Side-chain recognition of a secondary thiamine-phosphate synthase enzyme by a nanobody

The target is a secondary thiamine-phosphate synthase enzyme, possibly a single domain of it. The site comprises a strand near its N-terminus, an adjacent helix and nearby loops. The binder is a nanobody, numbered sequentially along its chain. All structures and effects described here come from computation, not from experiment.

Target sequence: MIRHLEFKSRTRTDMIDITSAVQEQVRSAAVRNGVCHLFVLHTTAGITINEGADPAVQRDMVNFLDRLVPIDPYFTHAEGNSDAHIKSTLTGTSLTVFIVEGKLLLGSWQSIYLCEFDGPRHRRVAVKVVPDP

Starting nanobody: QVQLVESGGGLVQPGGSLRLSCAASGFISSFNFMGWYRQAPGKQRELVARFGNDIYWEYADSVKGRFTISGDNAKNTVYLQMNSLKPEDTAVYYCNAIKFPGPKSPEAYDYWGQGTQVTVSS

In the starting model, the nanobody's CDR2 runs beside the target strand, with backbone hydrogen bonds to E6 and K8. CDR1 meets the helix at S20 and A21, while CDR3 spans the helix and loop residues from G102 to S108. Each variant is compared with the parent sequence, the best design up to that point.

1. Y to F at position 56, in CDR2, improves predicted binding. Both rings lie against target L5, F7 and A21, and the neighbouring binder W57 gains contact with target E6. This nonpolar patch probably suits a ring with no hydroxyl to bury. F56 enters the parent sequence.

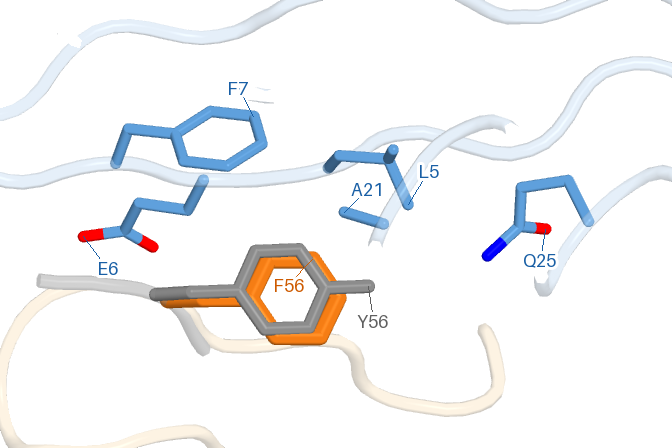
Y to F at position 56 near target L5, F7 and A21, with the old side chain gray, the new one orange and target residues blue. Each close-up shows one of several predicted models, with close polar atoms joined by dashes; the discussion ignores those that don't recur across predictions.

2. I to V at position 55, in CDR2, reduces predicted binding. The backbone hydrogen bond to target K8 survives, but binder W57 loses its packing against target E6 and H122. The larger isoleucine may help position its neighbours, and it is retained.

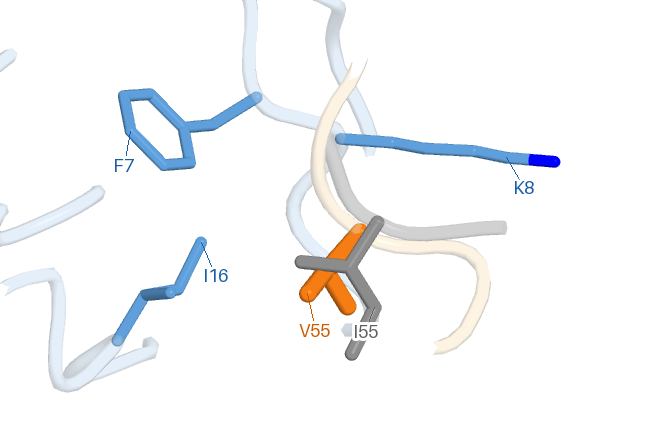
I to V at position 55, with target F7, K8 and I16.

3. With E to S at position 58, in CDR2, the modelled interaction gets weaker. Glutamate forms a salt bridge with target R3, rests against L5 and hydrogen-bonds to Q25. Serine trades these for a hydrogen bond to the backbone of target H4, while binder I98 gains contact with target E24. Serine seems too short to span L5 and Q25, and is not adopted.

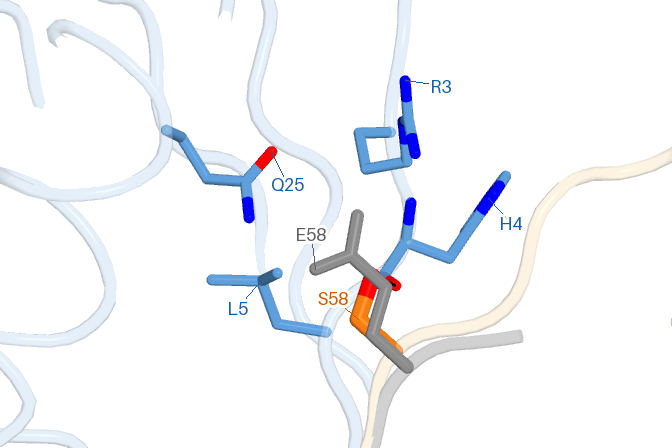
E to S at position 58, with target R3, H4, L5 and Q25.

4. R to K at position 50, in CDR2, together with K to Q at position 104, in CDR3, is expected to reduce affinity. K50 keeps the salt bridge to target E24 but lacks arginine's packing against it. Q104 still bonds to the backbone of target Q110, but loses contact with L106, G107 and S108. Either substitution could be responsible, and neither is kept.

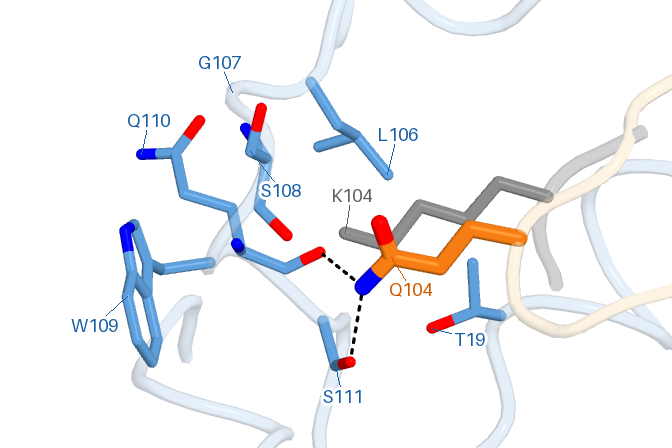
K to Q at position 104, with target T19 and L106 through S111.

5. When F to H at position 56 is combined with W to K at position 57, predicted affinity falls sharply. No reliable bound arrangement emerges. In the parent sequence, these rings cover target L5, F7 and A21, and E6, K8 and H122, respectively. More polar replacements plausibly fit these surfaces poorly, though their effects cannot be separated. Both are discarded.

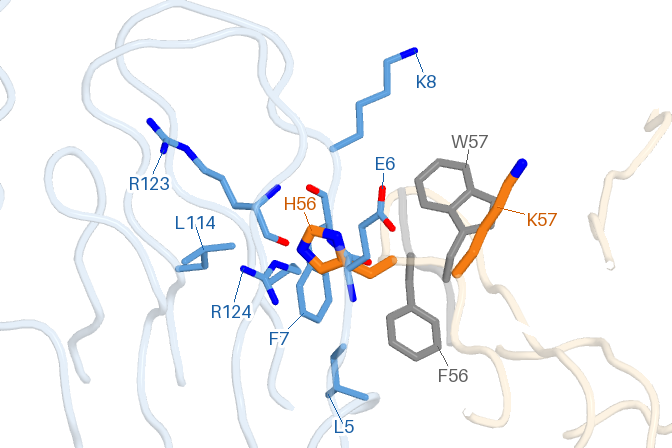
F to H at position 56 and W to K at position 57, laid onto the parent's pose near target L5, E6, F7 and K8.

6. F to M at position 33, in CDR1, paired with F to H at position 56, greatly reduces predicted binding. The model again leaves the nanobody's placement uncertain. F33 ordinarily lies across target S20, A21 and E24. The H56 shared with the previous variant raises suspicion of a polar ring on the nonpolar patch, but M33 may also contribute. The parent sequence stands.

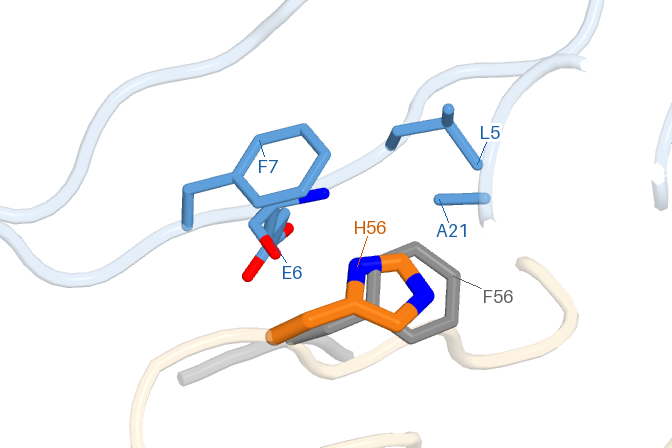
F to H at position 56, with target L5, E6, F7 and A21.

7. R to D at position 50 makes the modelled interaction much weaker. No dependable complex is obtained. Arginine pairs with target E24, despite also lying near the positive R3. Aspartate would remove that salt bridge and bring a negative charge toward E24, a likely cause of the loss. R50 stays.

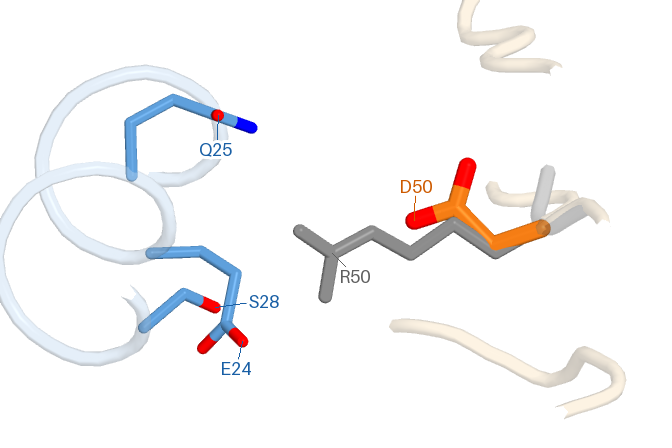
R to D at position 50, laid onto the parent's pose near target E24, Q25 and S28.

8. With E to Q at position 58, predicted affinity rises. Glutamine preserves the packing against target L5 and the hydrogen bond to Q25, while giving up the salt bridge to R3. The contacts alone do not explain the gain, although a neutral amide may be easier to remove from water than a carboxylate. Q58 is carried forward.

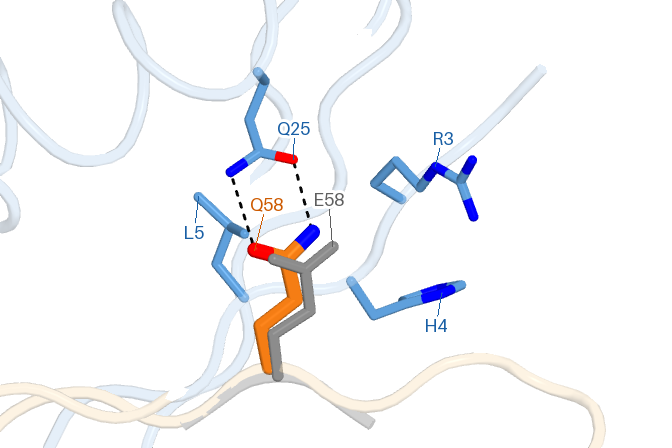
E to Q at position 58, with target R3, H4, L5 and Q25.

9. W to R at position 57 decreases predicted affinity. The backbone hydrogen bond to target E6 persists, but the indole's packing against E6, K8 and H122 disappears. Binder I55 gains contact with K8, apparently too little to replace a broad aromatic face. W57 is retained.

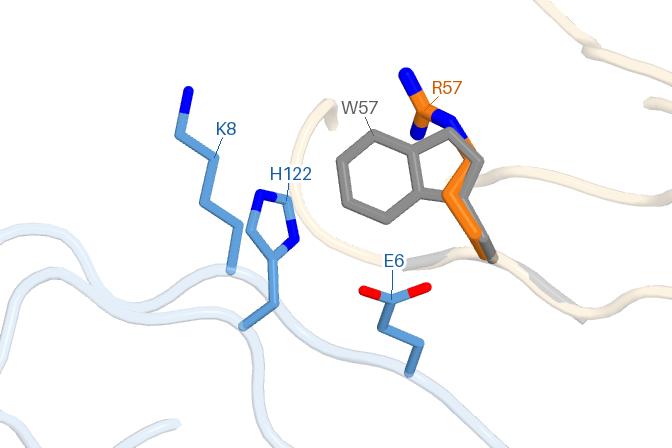
W to R at position 57, with target E6, K8 and H122.

10. Q to F at position 58 is expected to reduce affinity substantially. The ring leans against target R3, abandoning L5 and Q25. A bulky side chain unable to hydrogen-bond appears ill suited here, so glutamine remains.

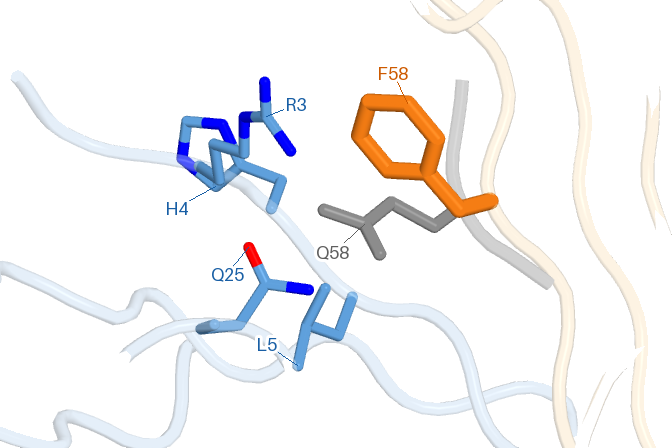
Q to F at position 58, with target R3, H4, L5 and Q25.

11. For D to S at position 54, in CDR2, with Q to R at position 58, predicted affinity decreases steeply. The bound geometry becomes uncertain. In the parent sequence D54 only grazes target K8, whereas Q58 engages L5 and Q25. Arginine might be repelled by the nearby target R3, but its effect is not isolated. Neither substitution is kept.

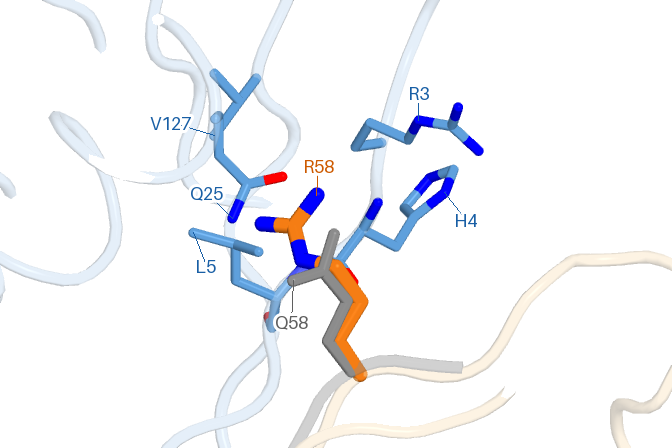
Q to R at position 58, laid onto the parent's pose near target R3, L5 and Q25.

12. F to M at position 100 and P to K at position 103, both in CDR3, make the modelled interaction stronger. Methionine keeps phenylalanine's contacts with target S20 and Q23. Proline had no consistent partner, whereas lysine forms a salt bridge with target D17, hydrogen-bonds to S111 and lies along T19 and S20. These additions plausibly outweigh a new approach of binder framework K64 to the like-charged target R124, though neither substitution is tested alone. Both join the parent sequence.

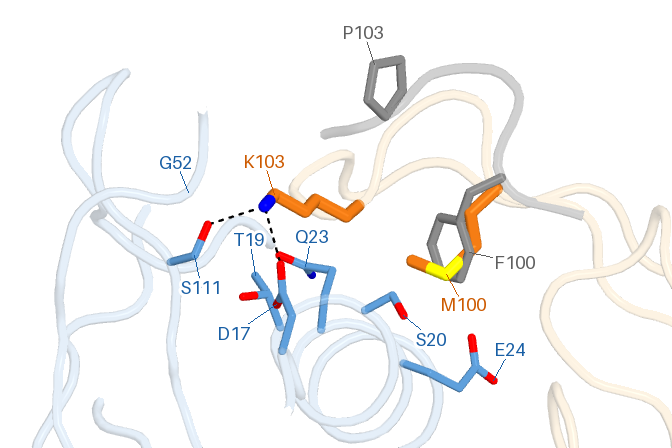
P to K at position 103 and F to M at position 100, with the old binder laid onto the new pose near target D17, T19, S20, Q23 and S111.

13. With F to H at position 33 and K to Q at position 103, predicted binding is strongly reduced. Histidine touches target A21 but no longer S20 or E24. Glutamine retains target S20 while losing D17, T19 and S111. Poorer helix coverage and the missing salt bridge may both matter, and the pair is dropped.

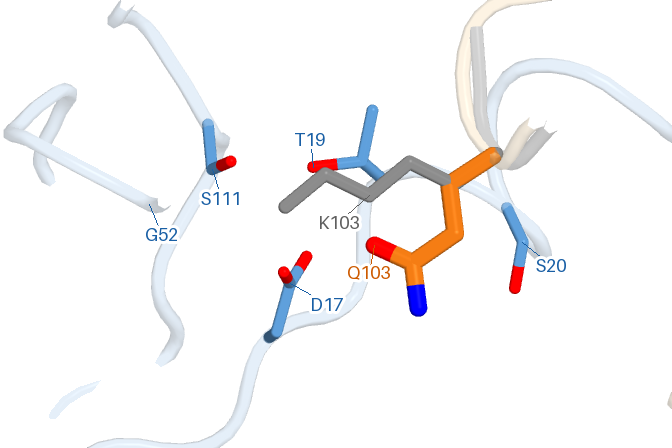
K to Q at position 103, with target D17, T19, S20 and S111.

14. F to L at position 33 causes a large fall in predicted affinity. Leucine reaches target E24 but not S20 or A21. Binder R50 also loses a hydrogen bond to target S28, and binder K104 one to the backbone of S108. Hydrophobicity alone seems insufficient, with the flat phenyl ring fitting the helix better. F33 stays.

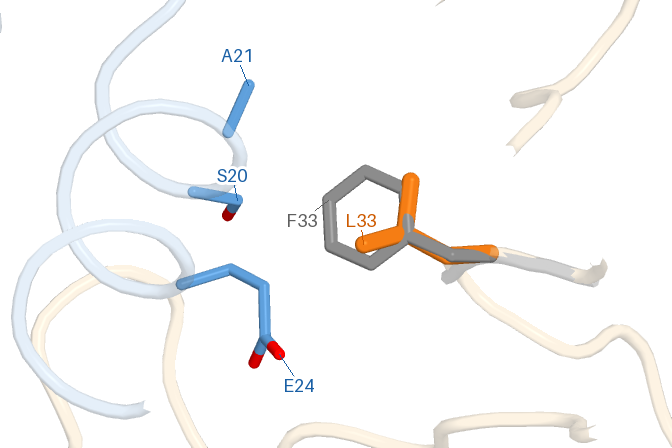
F to L at position 33, with target S20, A21 and E24.

15. F to A at position 56, with S to G at position 105 in CDR3, leaves the modelled interaction far weaker. Alanine keeps only target F7, losing L5 and A21, and binder W57 and R50 lose target H122 and S28, respectively. Position 105 has marginal contact in either form. The underfilled nonpolar patch is the likelier cause, although glycine could also loosen the loop. Neither is adopted.

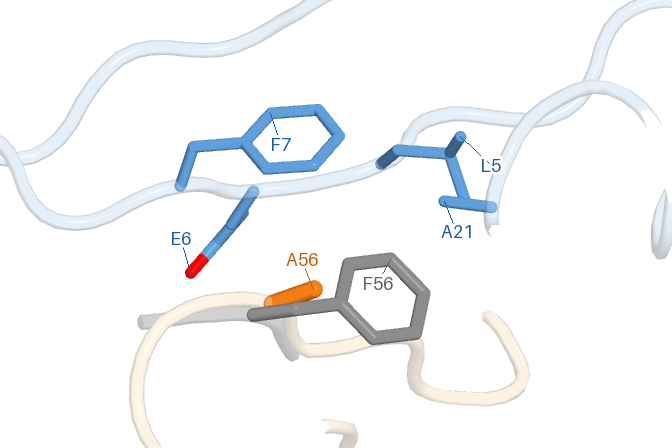
F to A at position 56, with target L5, E6, F7 and A21.

16. K to G at position 104 leaves predicted binding essentially unchanged. Lysine touches target T19 and L106 and hydrogen-bonds to the backbone of G107, S108 and Q110, whereas glycine merely brushes the target. Binder R50 also loses target S28, and binder K103 loses S20. The contacts do not explain this tolerance, but the cost of dehydrating and ordering lysine may offset its bonds. The parent sequence keeps K104.

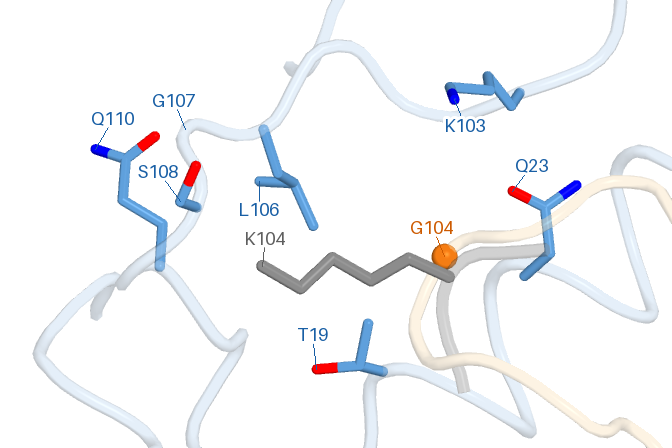
K to G at position 104, with target T19, Q23, K103, L106, G107, S108 and Q110.

The best design is variant 12, which carries F56, Q58, M100 and K103. Its interface is modelled with confidence, and its predicted binding is greatly improved over the start.

Final nanobody: QVQLVESGGGLVQPGGSLRLSCAASGFISSFNFMGWYRQAPGKQRELVARFGNDIFWQYADSVKGRFTISGDNAKNTVYLQMNSLKPEDTAVYYCNAIKMPGKKSPEAYDYWGQGTQVTVSS

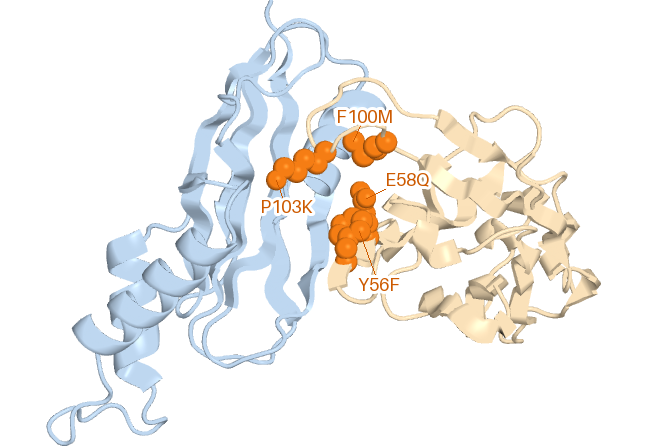
The final complex, with the target pale blue, the binder pale orange and side chains that differ from the start as orange spheres.

The predictions favor an interface built on binder aromatics: phenylalanine at 33 against the target helix, phenylalanine at 56 over target L5, F7 and A21, and tryptophan at 57 beside K8 and H122. Isoleucine is preferred to valine at binder position 55. Around this core, they favor arginine at 50 opposite target E24 and neutral glutamine at 58 reaching L5 and Q25. Lysine at 103, facing target D17, is favored in combination with methionine at 100, while position 104 tolerates loss of its side chain. They disfavor smaller or more polar replacements for the core rings, a negative charge at 50, and a short or aromatic side chain at 58.